Side-chain swaps in a nanobody against a histidine kinase domain

Target, a signal transduction histidine kinase dimerisation/phosphoacceptor domain-containing protein from unclassified Acidobacteriota: MKPSKQIVKNTLAEERSEQPEDPVRQLCHEISGPLTSILVHCDLLLENASAPDARQRLVAIQGEALRISRSLRAASQN

Starting nanobody (VHH): QVQLVESGGGLVQAGGSLRLSCAASGNIYNVLAMGWYRQTPGSQRELVATINTDDDDPAGNTNYVDSVKGRFTISGDNAKNTVYLQMSSLKPEDTAVYYCNLLADIPRTGTHILYWGQGTQVTVSS

Predicted structure:
């Protein structure tokens, strides 16, 4: 059973595994970082956005980004 | 409620190194990612590095802005609820306030929460 609470895995030790990852898992990991960046940038823009249509679009973008993030996390666990 | 406290900033000469720390405390659940962002006066915060949570491949869960690739390394210590940014080969253009953040998922609500630290100043002199 995986812990439900985890901040970050420890990466201070040198990575010694050179095994190729499952292609699906590797793709999920490569997309997760950029997707997190999209969510954060949308929050930063929303801090200062005043135009109602711009805010609505940013919230919609965040909604889609979060939905994709949840799907990637689920796919990487299979 | 989560609180983030950055430390490790300071003045360093170009080519030098610094290690930033971000300690998280409080009800730390459903963490999607932690990261470092930086800001200079008159500009918006920009991405430096992120690390996403994943039990199976910690090395594959990092993302960096191109300008710091090969020089900066993000890592974490779950026992201390802390994320680090190891900065090497520092350049004057790396001078900024560095902010830690933590992105948490709220699954039942369909939303997320983003927490920010107070920031720590990094100054790289030529």
């Amino acid at each position: 059973m995986k812990p439900s609470k985890q901040i970050v895995k420890n990466t201070l030790a040198e990575e010694r595994s050179e095994q190729p990852e499952d292609p699906v898992r590797q793709l999920c990991h490569e997309i997760s970082g950029p997707l997190t960046s999209i969510l954060v940038h949308c929050d930063l823009l929303l801090e200062n956005a005043s135009a109602p249509d711009a805010r609505q679009r940013l919230v919609a973008i965040q909604g889609e980004a979060l939905r994709i993030s949840r799907s990637l996390r689920a796919a990487s666990q299979n | 409620q989560v609180q983030l406290v950055e430390s490790g900033g300071g003045l360093v000469q170009a080519g030098g190194s610094l290690r930033l720390s971000c300690a998280a405390s409080g009800n730390i659940y459903n963490v999607l990612a932690m990261g470092w962002y930086r800001q200079t006066p008159g500009s918006q915060r920009e991405l430096v590095a992120t690390i996403n949570t994943d039990d199976d491949d910690p090395a594959g869960n990092t993302n960096y802005v191109d300008s710091v690739k090969g020089r900066f390394t993000i890592s974490g210590d779950n026992a201390k609820n802390t994320v680090y940014l190891q900065m090497s080969s520092l350049k004057p253009e790396d001078t900024a306030v560095y902010y830690c953040n933590l992105l948490a998922d709220i699954p039942r609500t369909g939303t997320h929460i983003l927490y920010w630290g107070q920031g720590t100043q990094v100054t790289v002199s030529s």

The site was mostly helical. In the starting design, the binder's CDR2 lay by target H29, S32 and T36, its CDR3 by target L39, D43, Q62 and R70, and part of its framework over target V40 and L44. All structures and binding effects described here were computed, and none was measured. Residues are numbered sequentially along each chain, without an antibody numbering scheme. Every swap was made in the binder, on the current lead, meaning the best design up to that point.

1. For D55V in CDR2 with N101L in CDR3, the predicted verdict was weaker binding. D55 had made a backbone hydrogen bond to target K9, while N101 only grazed target V40. Both polar side chains became hydrophobic, but without a reliable pose neither swap could be singled out.

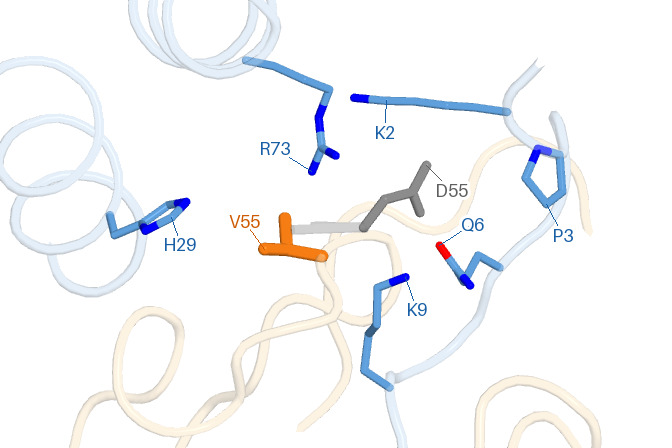
D55V near target Q6, K9, H29 and R73, with the variant laid onto the earlier pose; close-ups show the old side chain gray, the new one orange and target residues blue. In every panel, a dashed line is a polar contact in that particular model; the text goes by what most predictions agree on, which may be fewer bonds.

2. Incorporating L114F in CDR3 reduced predicted affinity. The leucine had rested against target V40 and D43, and the variant could not be placed with confidence. A rigid aromatic ring may have been too bulky here.

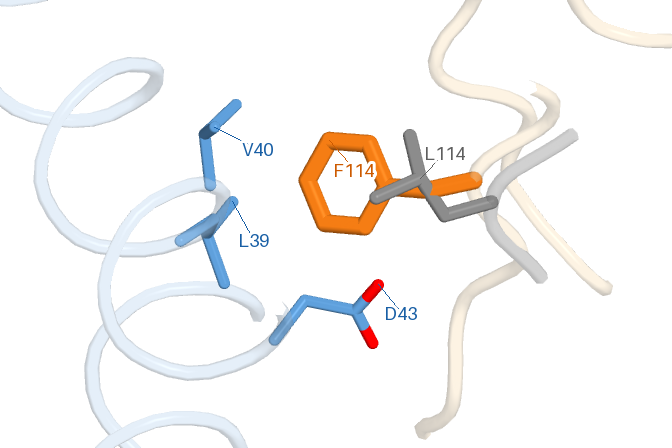
L114F with target L39, V40 and D43.

3. Swapping in P58I in CDR2 and L114N left modelled binding about level with the current lead. N114 hydrogen-bonded to target D43 but gave up leucine's packing on target V40, perhaps an even trade. Where proline had scarcely touched the target, I58 made a backbone hydrogen bond to target K9, while binder D55 lost its own.

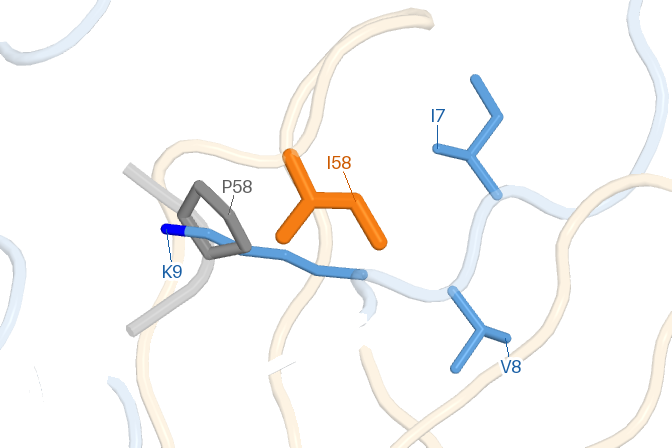
P58I with target I7, V8 and K9, the old binder laid onto the new pose.

4. With D57F in CDR2 and N101E, the binder was expected to bind less tightly. D57 had hydrogen-bonded to target H29, though it sat near the like charge of target E21. Phenylalanine removed both that charge and the ability to make the bond, while glutamate put a charge where N101 had brushed hydrophobic target V40. No dependable pose emerged, and either swap could have been responsible.

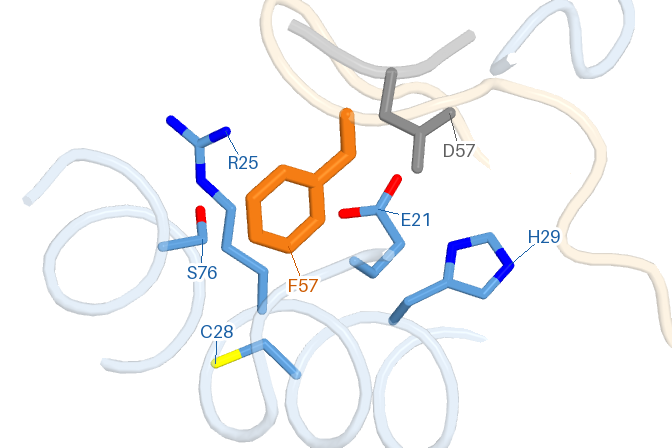
D57F with target E21, R25 and H29.

5. For the H112S variant, in CDR3, computed binding strength fell. The histidine had hydrogen-bonded to target D43 and packed against it and target Q62. Serine was probably too short to span these residues, although the pose was too uncertain to show this.

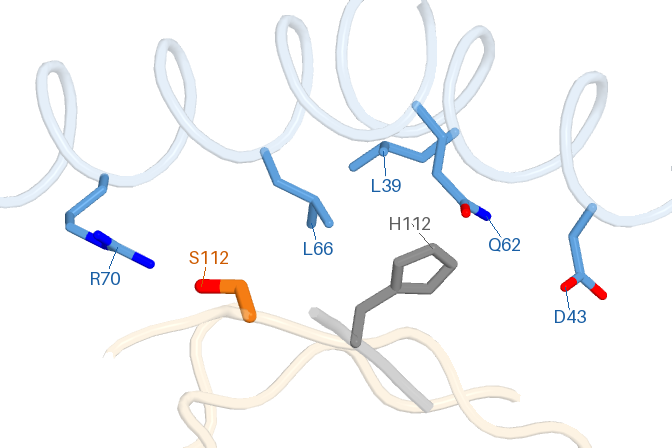
H112S with target L39, D43, Q62 and L66.

6. The verdict on G110V in CDR3 was little predicted change. Glycine had lightly touched target L66 and R70, and valine merely brushed L66. The added hydrophobic bulk apparently found little to pack against.

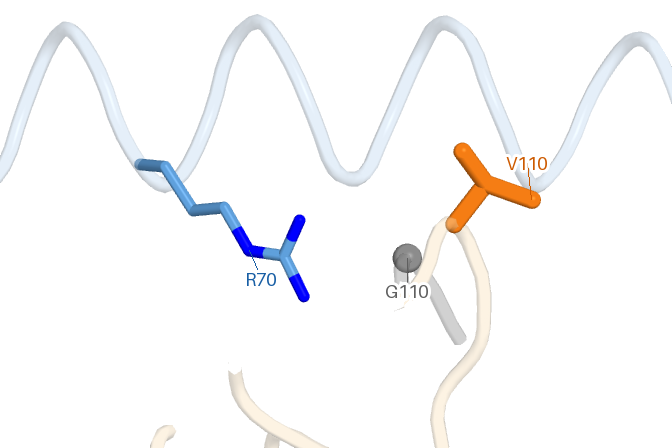
G110V with target R70.

7. Incorporating H112Y and L114V raised predicted affinity, and this variant became the current lead. Y112 gave up histidine's hydrogen bond to target D43, but packed on target L39, Q62 and L66 and hydrogen-bonded to Q62 and the L39 backbone. V114 kept contact with target D43 but no longer packed on V40. A ring with a polar tip plausibly suited this mixed hydrophobic and polar patch, though the swaps were not tested separately.

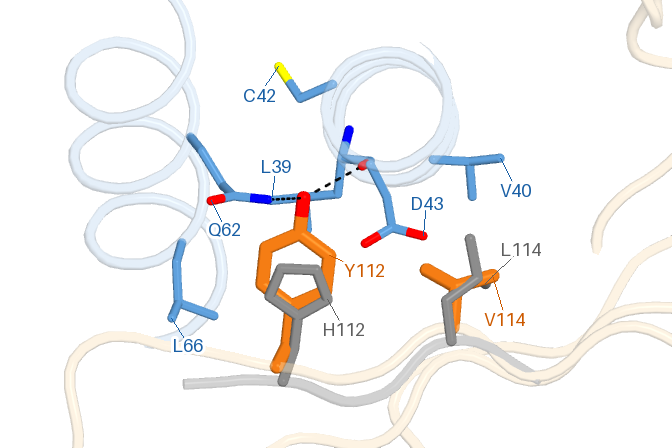
H112Y and L114V with target L39, V40, D43, Q62 and L66.

8. Swapping in D55I and, in CDR3, I106E gave a weaker binder in the model. In the current lead, D55 hydrogen-bonded to target Q77; isoleucine packed on target H29 instead. E106 lost the backbone hydrogen bond from I106 to target R70 and formed no salt bridge. The pose shifted, and binder D56 lost its salt bridge to target R25 and binder T109 its backbone bond to target R70. These polar losses may have outweighed the new packing.

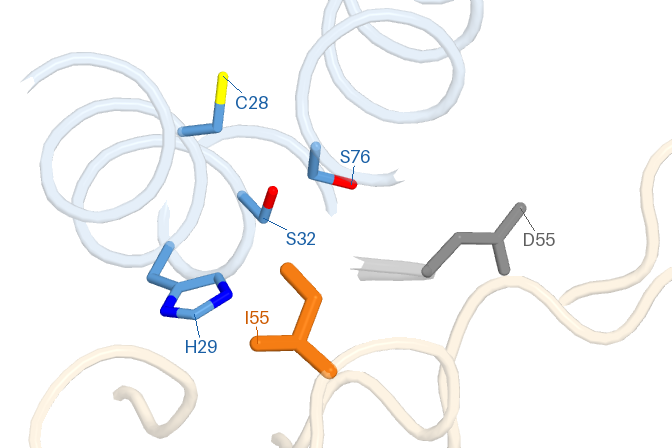
D55I with target H29, S32 and S76, the old binder laid onto the new pose.

9. With L32I in CDR1 and Y112E, the binder was expected to bind far less tightly, and no credible pose was found. L32 had packed on target R73. Replacing Y112 removed the ring lying on target L39 and L66 and put an acid near target D43, which seemed the likelier cause.

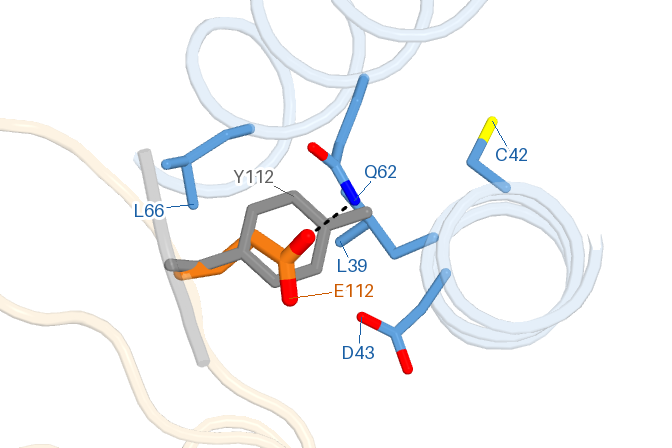
Y112E with target L39, D43, Q62 and L66.

10. For the variant carrying N30I in CDR1 and I106G, predicted binding weakened. Position 30 made no lasting target contact either way. G106 lost the backbone hydrogen bond to target R70, the pose moved, and the salt bridge from binder D56 to target R25 disappeared. Glycine may have loosened the loop, since a backbone contact can depend on the shape a side chain imposes.

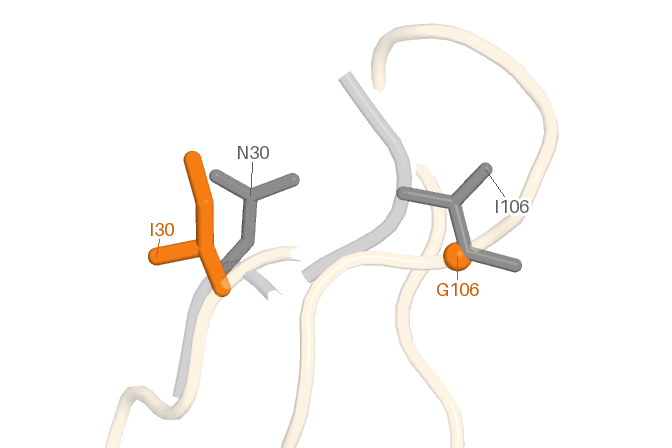
I106G and N30I, the old binder laid onto the new pose, with no target residue close enough to draw.

11. The predicted verdict on L103V and G110D, both in CDR3, was stronger binding, and both were carried forward in the current lead. L103 had packed on target L39, whereas valine only skimmed target T36 and V40. D110, like glycine, lightly touched target L66 and R70. The pose shifted, and an acid near arginine may have helped, but the contacts did not explain the gain.

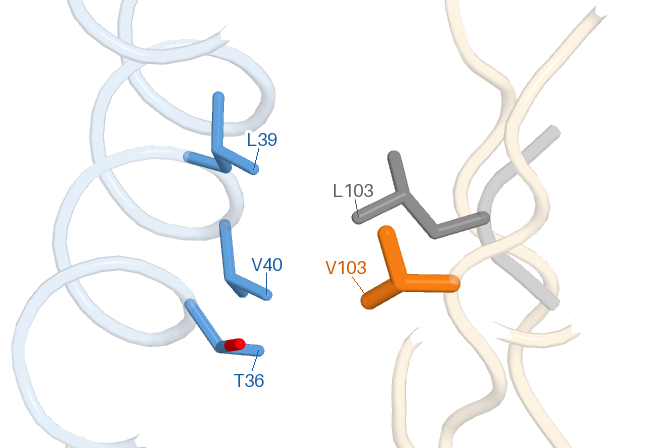
L103V with target T36, L39 and V40.

12. Incorporating N52S in CDR2 and Y112F lowered predicted affinity and shifted the pose. Serine lost the hydrogen bonds from N52 to target T36 and the target S32 backbone. F112 still packed on target L39, Q62 and L66 but, lacking the hydroxyl, lost tyrosine's hydrogen bonds. Packing alone appeared insufficient, though the cost could not be divided between the swaps.

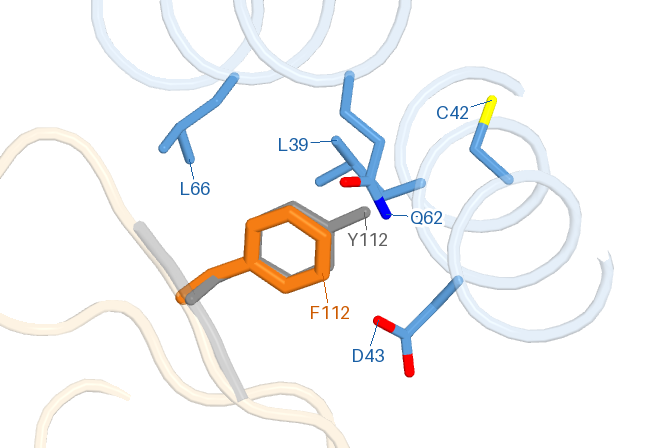
Y112F with target L39, Q62 and L66.

13. Swapping in G26R in CDR1 and D105N in CDR3 produced a much weaker binder by prediction. Neither residue at 26 held a target contact. N105 reduced the salt bridge with target R70 to a hydrogen bond, and in the shifted pose binder I106 lost its backbone bond to that arginine. Binder D110 took up a salt bridge to target R70, apparently without compensating, which suggested that the acid's placement mattered.

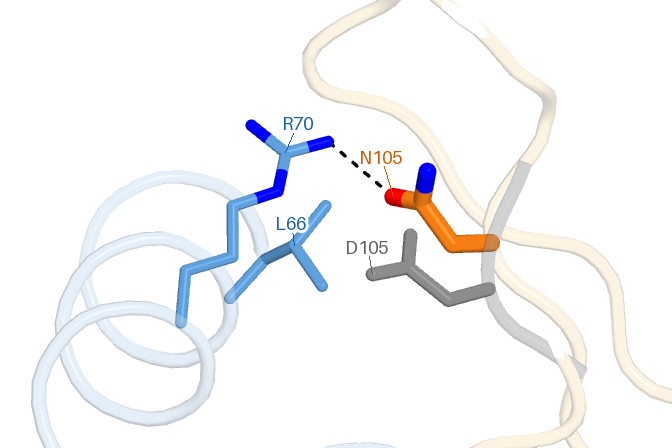
D105N with target L66 and R70.

14. With D56S in CDR2, the binder was expected to bind about as tightly as the current lead. Aspartate had formed a salt bridge with target R25 and packed on target Q77. Serine still hydrogen-bonded to R25, so a neutral polar partner seemed enough here.

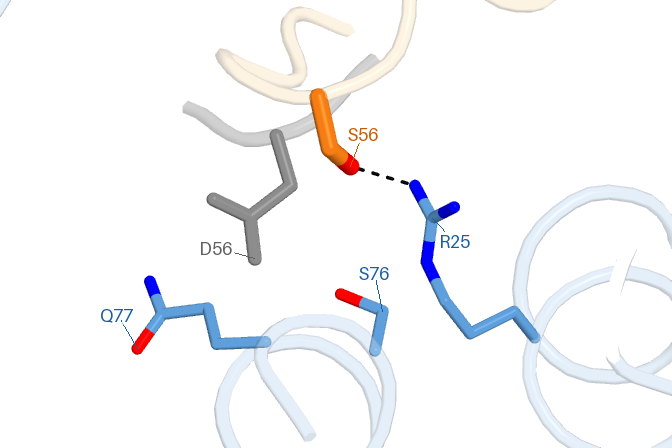
D56S with target R25, S76 and Q77.

15. For L32S with D54Q in CDR2, computed binding strength held roughly steady. Position 32 touched the target only lightly before and after. Q54 lost aspartate's salt bridge to target R25 and hydrogen bond to target H29, but packed on H29 and kept a hydrogen bond to target S76. A new salt bridge from binder D105 to target R73 may have offset the losses.

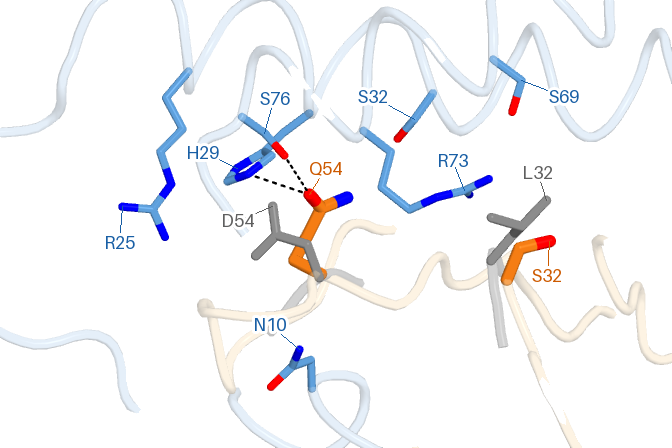
D54Q and L32S with target R25, H29, R73 and S76.

16. The verdict on Y29R in CDR1 with D55L was essentially unchanged predicted binding. Y29 had grazed target S4, and D55 by now only grazed target R73 and Q77. Neither replacement kept a steady contact, suggesting that both positions were peripheral in this lead. The pose shifted, and binder T53 lost a backbone hydrogen bond to target R73.

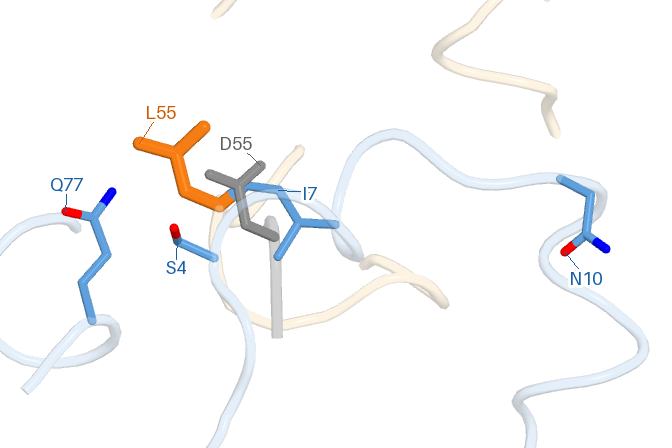
D55L with target S4, I7, N10 and Q77.

17. Incorporating A59N in CDR2 and V114H sharply reduced predicted affinity, leaving no trustworthy pose. A59 had packed on target R16, and V114 on target D43. The result echoed the poor fit inferred for a ring at 114 in variant 2, although A59N may have contributed.

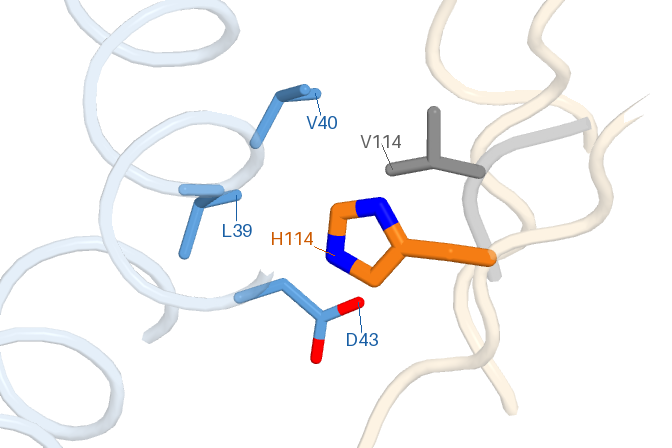
V114H with target L39, V40 and D43.

18. Swapping in L32I alone gave a stronger predicted binder, which became the current lead. In the preceding lead, leucine had only brushed target L39, S69 and R73; isoleucine packed on R73. Binder D105 gained a salt bridge to that arginine, while binder T53 lost its backbone bond to it. That bridge had also appeared in variant 15 without a gain, so the packing probably mattered. The result also pointed to Y112E as the liability in variant 9.

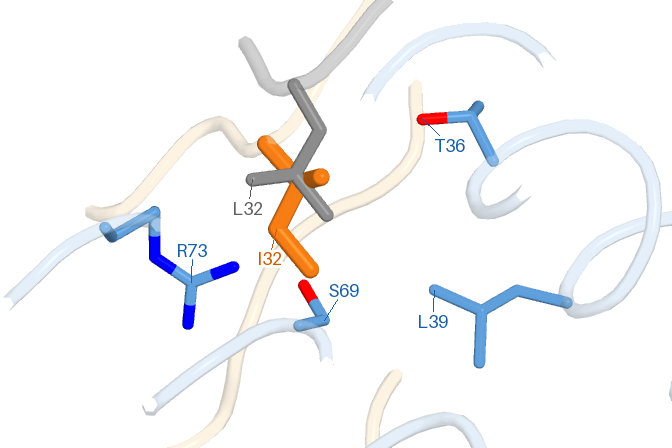
L32I with target L39, S69 and R73.

19. With N52Y and Y112W, the binder was expected to bind much less tightly, and its pose could not be established. N52 had hydrogen-bonded to target T36, and Y112 to target Q62 and the L39 backbone. Both replacements were larger and may have crowded these contacts, but their effects were not separated.

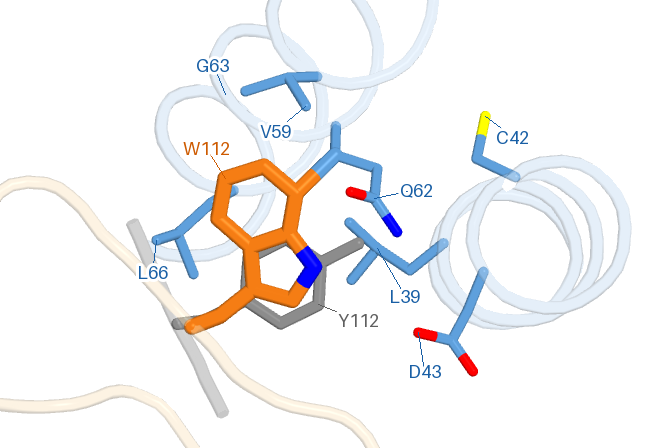
Y112W with target L39, D43, Q62 and L66.

The best design overall was variant 18, carrying L32I, L103V, G110D, H112Y and L114V. Its predicted binding was far better than that of the starting design, with moderate confidence in the modelled interface.

Final sequence: QVQLVESGGGLVQAGGSLRLSCAASGNIYNVIAMGWYRQTPGSQRELVATINTDDDDPAGNTNYVDSVKGRFTISGDNAKNTVYLQMSSLKPEDTAVYYCNLVADIPRTDTYIVYWGQGTQVTVSS

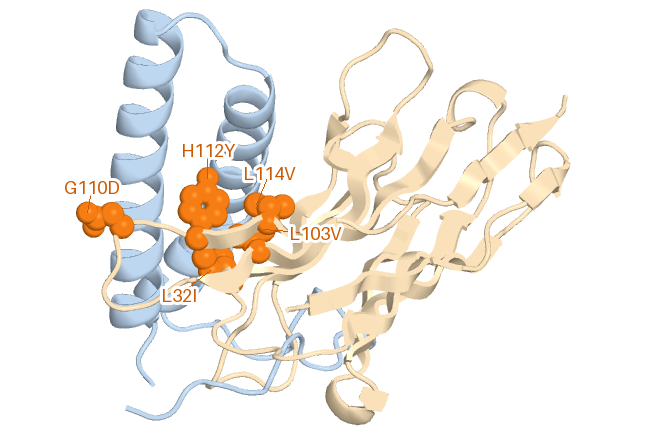
The final complex, with the target pale blue, the binder pale orange and side chains that differ from the start as orange spheres.

For this target, the predictions favored tyrosine at binder 112, with its ring on target L39 and L66 and its hydroxyl available for hydrogen bonding. Beside it, they favored a compact residue at binder 114 against target D43. Target R70 and R73 were best served by an acid at binder 105, with binder I32 packing on R73 and the backbones of binder I106 and T109 bonding to R70. Valine at 103 and aspartate at 110 were favored as a pair.

In CDR2, the favored design kept N52 bonded to target T36 and polar residues at 54 and 56 facing target R25, although neither charge appeared essential by itself. Binder Y37 and W116 covered target V40, with W116 also reaching target L44, but neither was varied.

The predictions argued most directly against serine at 112 and phenylalanine at 114. Evidence from paired swaps also discouraged glutamate, phenylalanine or tryptophan at 112, histidine at 114, shrinking or enlarging N52, neutralizing D105, and replacing I106 with glycine or glutamate.